The binder covers a largely helical surface of an HPt domain-containing protein from the TACK group. Leucine and aromatic side chains form the hydrophobic center of this surface, and loops carrying acidic residues border it.

Target sequence: MSLVSKKETEEFLETLFRNRLTEAERILQQLTEKYPEDSRYLHALRGIYLSYVGEDKDSLLHTIYTNEIHRKNIRKIAEHFKTLEGLLGLNDRFFQAWQTVLSLVDKLPEPQKIKPQQTSYT

Starting binder sequence: SDEEKLKEIAKKLSKIAEISEETMRKILEAVRSFEDKDMRLLILFSLAPNREGRRRLKEIVEDFLEEN

Here is the predicted structure of the unmutated complex.
Amino acid sequence: MSLVSKKETEEFLETLFRNRLTEAERILQQLTEKYPEDSRYLHALRGIYLSYVGEDKDSLLHTIYTNEIHRKNIRKIAEHFKTLEGLLGLNDRFFQAWQTVLSLVDKLPEPQKIKPQQTSYT
Amino acid sequence: SDEEKLKEIAKKLSKIAEISEETMRKILEAVRSFEDKDMRLLILFSLAPNREGRRRLKEIVEDFLEEN
């Protein structure tokens, strides 16, 4: 069984956060083709892509980078996803994807489209 | 009525999140048990695939989360 790796997840997120949107979408498409059985994991990553591109301030992605309290509580957020995964019979790749993403936050570059304090000029 | 509301909410959210009604019901019950009330809506938002899905999810769950 072939599953999306943590390294492939990190590569996608780095590309996305550096605002290389076309390349990030290409990576998602390549991962989708390479891992047809890992659709729940890729559903989570595609949701992240869409929330980043659309600058959706209500999304979990935006919240962890713009809200200092939630940014400091990333481990607790990840624990909630682990609890949900355990309740649903383990191996739910959507919740595993979020645990992986949250574990990478400290290693990833700051997302260019997501700022906690916006400048007053365009 | 609480169980009926839970089933109705789970039915609506399962279509947004594209998971089974049974799975969604289990998620809703687990989220309600979290001591960290600030995280409840945040976790549920992660299940919606896009901005429109999150908007609809918020409308569906606001009364549910406030009652508990």

All structures and binding effects described here come from computation rather than experiment. Mutations always refer to the 68-residue binder, and each step starts from the best design so far.

## Step 1: R51K

R51, in binder helix 4, hydrogen-bonds to the backbone of target G54 and rests against D56. After R51K, the predicted affinity is about the same, and the mutation is not kept. Lysine retains only the D56 contact, suggesting that the hydrogen bond contributes little.

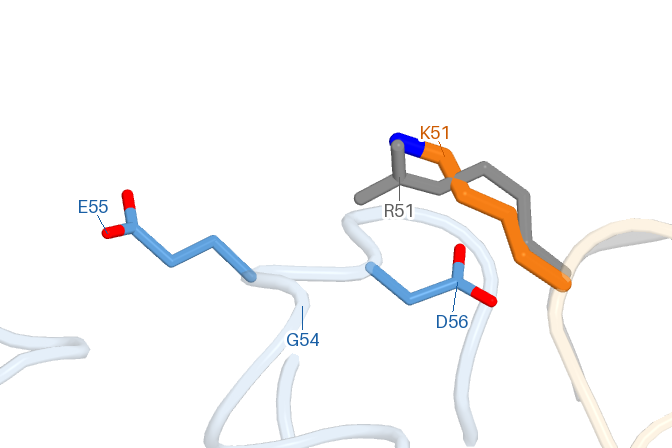
R51K beside target G54, E55 and D56, with the old side chain in gray, the new one in orange and target residues in blue. In every panel, a dashed line is a polar contact in that particular model; the text counts only contacts that most of the models share.

## Step 2: I43M and R51K

R51K is now paired with a mutation of I43, which lies in helix 3 against target H80 and F81. Once both are introduced, the modelled binder is neither tighter nor weaker, so the starting design stays. Methionine meets the same two rings, apparently an adequate hydrophobic substitute, and lysine again touches target D56.

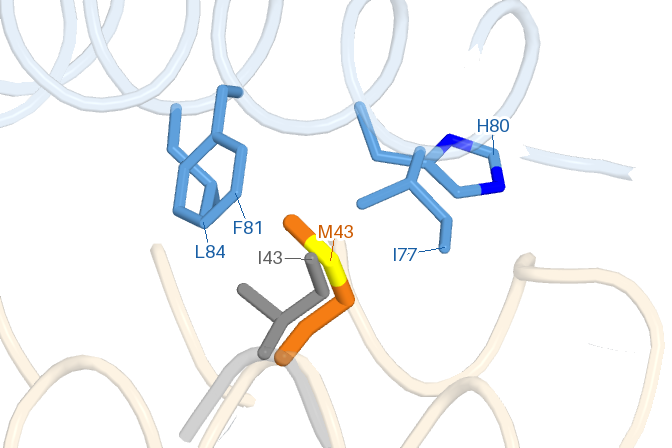
I43M among target I77, H80, F81 and L84.

## Step 3: L47F and R54Y

L47 in helix 3 contacts target F94 and F95, while R54 in helix 4 touches target S59 and forms a salt bridge with D56. In the prediction, the pair seems to hurt binding and is dropped. No reliable pose emerges. Losing the salt bridge may contribute, but neither mutation is isolated.

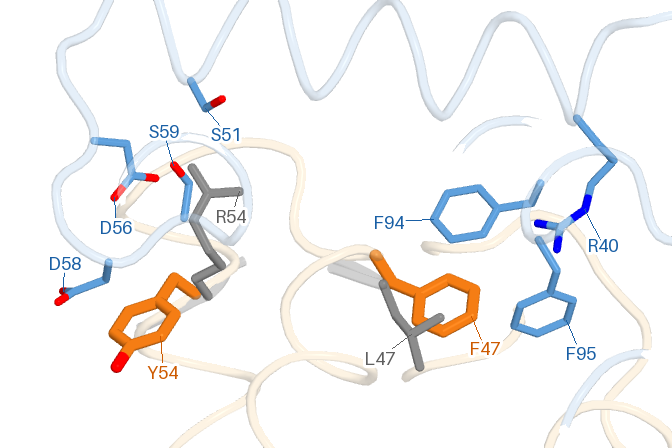
R54Y and L47F with target D56, D58, S59, F94 and F95.

## Step 4: L47Y and R51L

These mutations replace the leucine on target F94 and F95 and the arginine beside target G54 and D56. Per the model, they probably lower affinity, and neither is kept. The binder's placement is uncertain. Possible costs include burying a hydroxyl and removing a positive charge near an acidic loop.

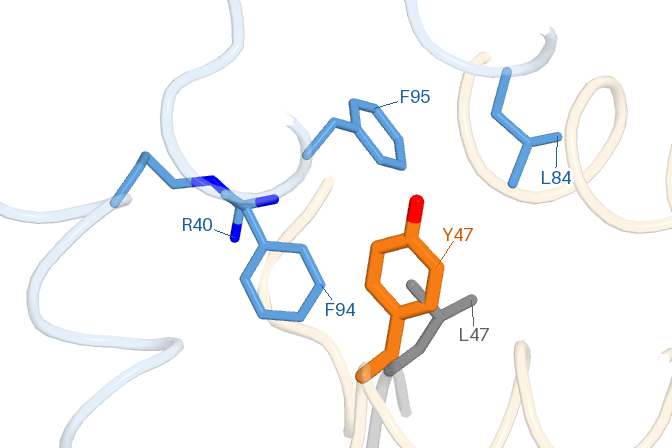
L47Y with target R40, L84, F94 and F95.

## Step 5: T23R

T23, in helix 2, lies against target L88. The T23R variant is predicted to bind more avidly and becomes the best design so far. Arginine keeps that contact, hydrogen-bonds to the L88 backbone and forms a salt bridge with target D92, so its reach along this loop probably helps. Binder R54 also gains contact with target D58.

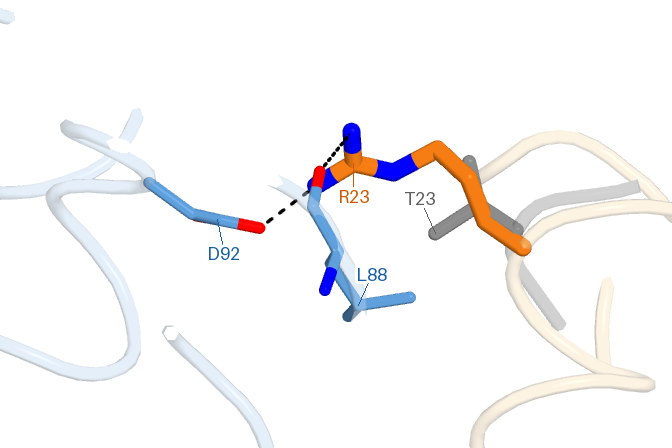
T23R beside target L88 and D92.

## Step 6: L42N, S46K and L47A

Along helix 3, L42 touches target L60, T63 and H70, S46 touches target L60 and F81, and L47 touches target F94 and F95. Together, the mutations are a large predicted setback and are discarded. No dependable pose results, plausibly because two leucines are lost and a charge faces hydrophobic surface.

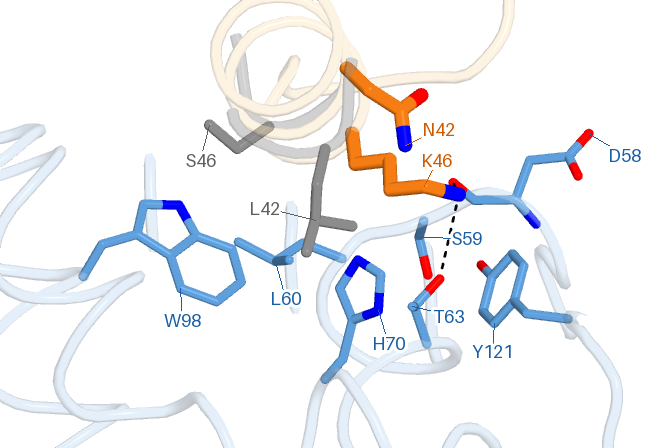
S46K and L42N with target D58, L60, T63, H70 and W98.

## Step 7: D38Y

D38, in helix 3, only grazes target H70. After D38Y, the computed affinity is lower, so aspartate stays. Tyrosine settles against H70, but binder R54 loses its contact with target D58. The added packing may not repay that loss.

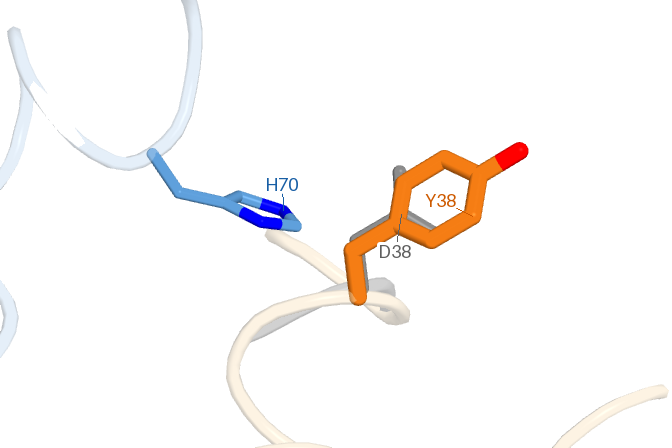
D38Y beside target H70.

## Step 8: I19V, R54Y and K58L

Loop residue I19 brushes target R40, and K58 in helix 4 brushes target D58. R54 pairs with target D56 and touches D58 and S59. With these mutations, the design becomes a far weaker binder in the model, and none is kept. The pose is unresolved, but removing two positive charges beside the acidic loop is a likely cause.

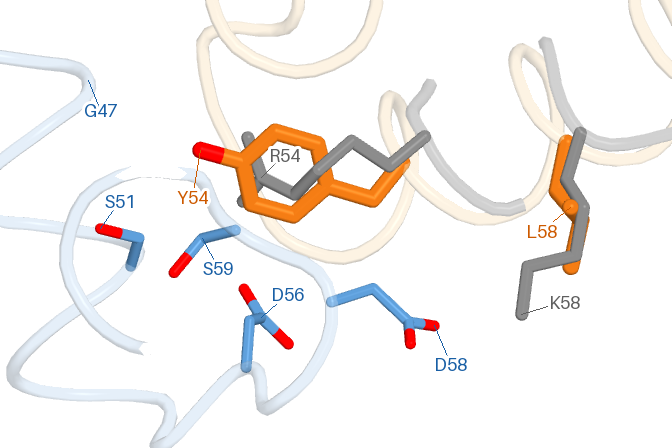
R54Y and K58L near target D56, D58 and S59.

## Step 9: S46T

S46 sits against target L60 and F81. S46T seems to help predicted binding and is carried forward. Threonine also reaches target F94 and W98, suggesting that its extra methyl group fills hydrophobic space. Binder F34 gains contact with target L84 and R54 forms a salt bridge with target D58, while L42 loses target L60.

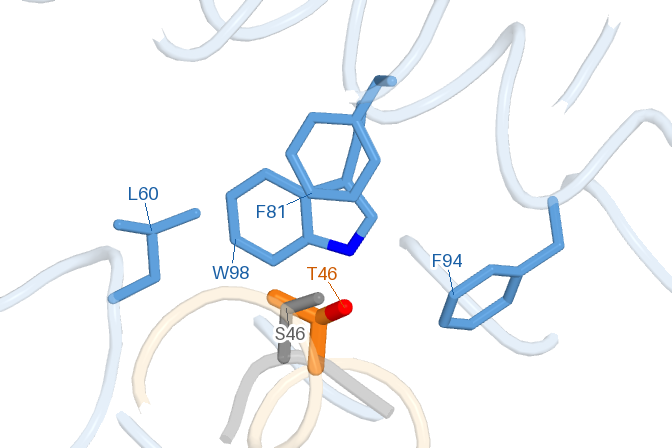
S46T among target L60, F81, F94 and W98.

## Step 10: L13V, M39L and N50D

M39 in helix 3 contacts target I77 and H80, whereas L13 in helix 1 and loop residue N50 make no lasting target contact. Per the model, the combination probably boosts affinity greatly, and all three are kept. L39 lies against target H70 and I77. Binder V31 gains target L84, and K26 loses target L88. These modest shifts do not clearly explain so large a gain.

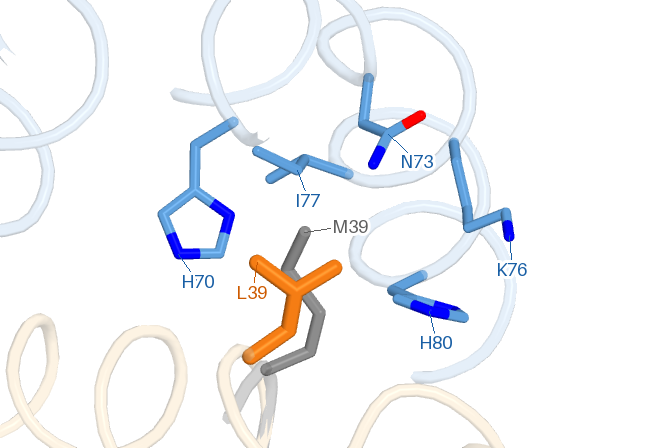
M39L with target H70, I77 and H80.

## Step 11: I19M, R23D and A48V

I19 grazes target R40, R23 engages target L88 and D92, and loop residue A48 has no steady target partner. The variant is expected to bind more avidly and becomes the best design so far. D23 retains only the packing against L88, M19 brushes R40 and L88, and V48 stays clear. Binder I27 gains target F95, which may offset the lost polar bonds, though no single mutation can be credited.

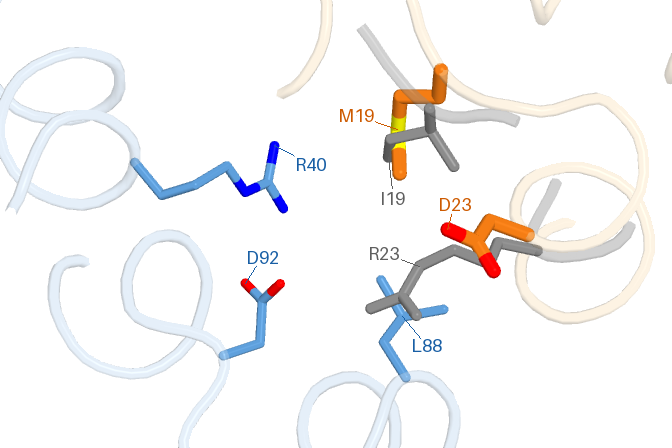
R23D and I19M with target R40, L88 and D92.

## Step 12: M19Q, L39A and L47F

M19 skims target R40 and L88, L39 contacts target H70 and I77, and L47 contacts target F94 and F95. The set is predicted to be neutral and is not adopted. F47 keeps both aromatic partners, while Q19 and A39 make only marginal contact. Binder I27 loses target F95, perhaps balanced by K26 meeting target L88 and D36 meeting target K76 and H80.

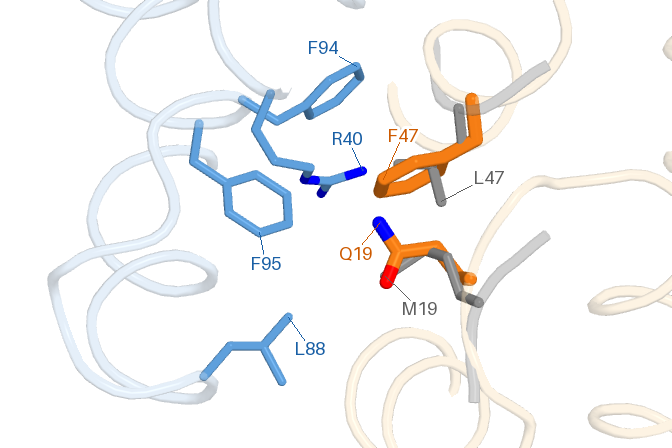
L47F and M19Q with target R40, L88, F94 and F95.

## Step 13: D23R and I43V

D23 rests on target L88, and I43 on target H80 and F81. After both mutations, the predicted affinity is lower, and neither is retained. Arginine recovers its bonds to target L88 and D92 but approaches the like-charged R40, and valine loses H80. Binder K26 gains target L88, but I27, V31 and F34 lose hydrophobic contacts. Repulsion, poorer packing or both may be responsible.

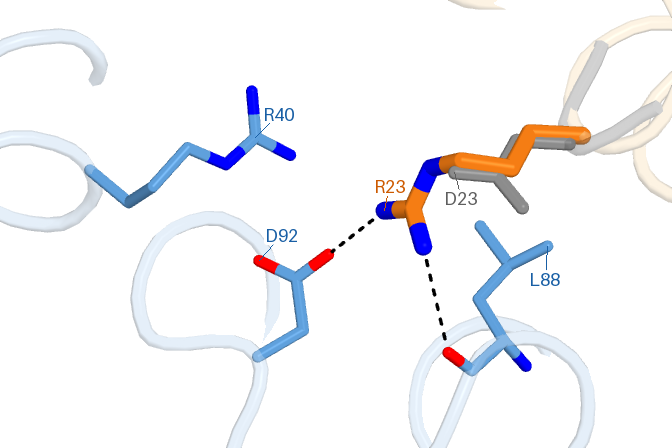
D23R with target R40, L88 and D92.

## Step 14: L39F, E67S and N68Q

L39 touches target H70 and I77, while E67 and N68 at the binder's C-terminus make no steady contact. Once mutated, the modelled binder is neither tighter nor weaker, so the design is unchanged. F39 adds target N73, F34 reaches target T83, and D36 pairs with target K76, while R51 loses its hydrogen bond to target G54. Extra bulk at position 39 appears to offer little.

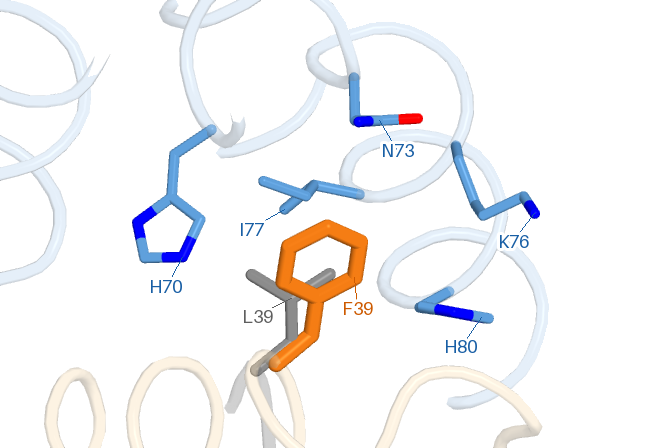
L39F with target H70, N73, K76 and I77.

## Step 15: A30E, V31K and D36E

In helix 2, A30 skims target L84 and L87, and V31 sits on L84. Loop residue D36 grazes target H70. In the prediction, these mutations seem to hurt binding severely and are rejected. No reliable pose is found, possibly because two new charges face the target's leucines.

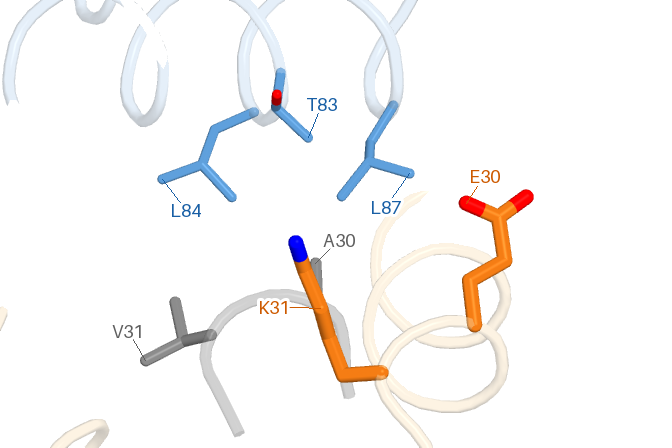
V31K and A30E, laid onto the earlier design's pose, with target T83, L84 and L87.

## Step 16: D38E

D38 makes only slight contact with target H70. Per the model, D38E probably does not alter affinity, and it is not kept. The longer glutamate hydrogen-bonds to H70, a bond that may do little more than replace one with water.

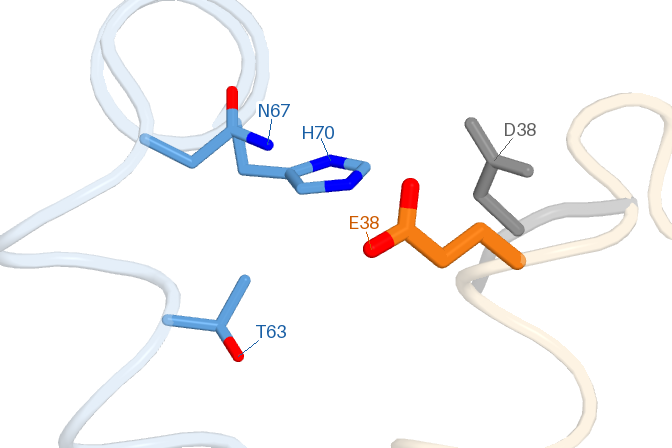
D38E with target T63, N67 and H70.

## Step 17: V31G, I43F and L47K

V31 contacts target L84, I43 target H80 and F81, and L47 target F94 and F95. The variant is expected to bind far less avidly than the best design so far and is discarded. Its pose is uncertain. Glycine may destabilize helix 2, phenylalanine may crowd the interface, and lysine would be costly to bury.

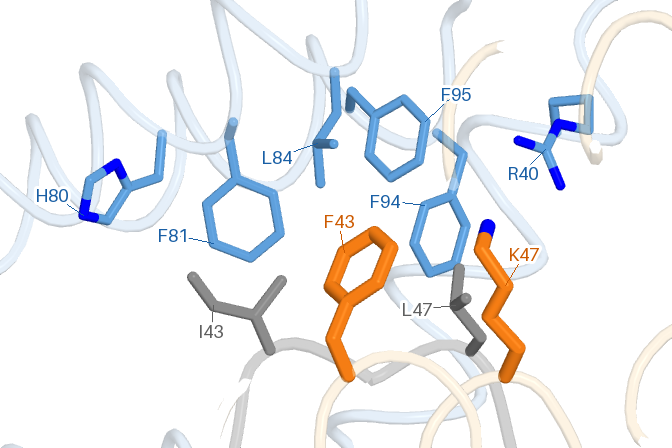
L47K and I43F, laid onto the earlier design's pose, with target H80, F81, F94 and F95.

## Step 18: D23Y and L39S

D23 touches target L88, and L39 touches target H70 and I77. Introduced together, the mutations are a predicted improvement and are kept. Tyrosine lies across target L88, L90 and D92 and hydrogen-bonds to D92, while serine only skims the target. Binder K26 gains target L88, and I27 and A30 gain target L87. A ring bearing a hydroxyl plausibly suits this partly hydrophobic, partly acidic loop, although its effect is not separated from that of L39S.

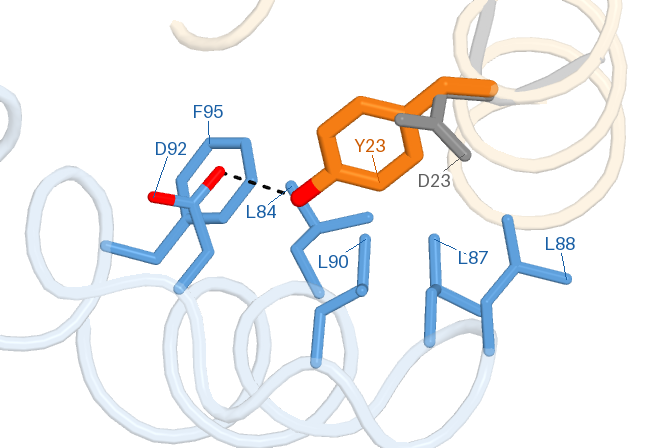
D23Y with target L87, L88, L90 and D92.

## The resulting design

The best design overall is that of step 18: SDEEKLKEIAKKVSKIAEMSEEYMRKILEAVRSFEDKDSRLLILFTLVPDREGRRRLKEIVEDFLEEN

It carries L13V, I19M, T23Y, M39S, S46T, A48V and N50D. It is predicted to bind far better than the starting design, and its interface is modelled with confidence.

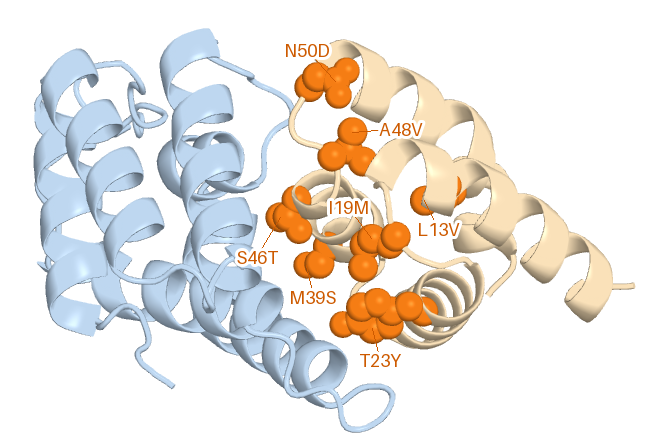
The final complex, with the target in pale blue, the binder in pale orange and side chains that differ from the start as orange spheres.

The predictions favor an uncharged, mostly hydrophobic center on helix 3, with L42, I43, T46 and L47 covering target L60, F81, F94, F95 and W98. Threonine is preferred to serine at 46, and methionine at 43 and phenylalanine at 47 can be tolerated. Binder I27, A30, V31 and F34 extend this face over target L84 and L87.

At the edges, they favor positive residues, notably R54, facing target D56 and D58, and a side chain such as tyrosine at 23 that spans target L88 to D92. Binder position 39 accepts varied sizes. They disfavor tyrosine at 38 and, on the evidence of combined mutations only, charges at 30, 31, 46 or 47, smaller side chains at 42, 43 or 47, and loss of positive charge at 51 or 54.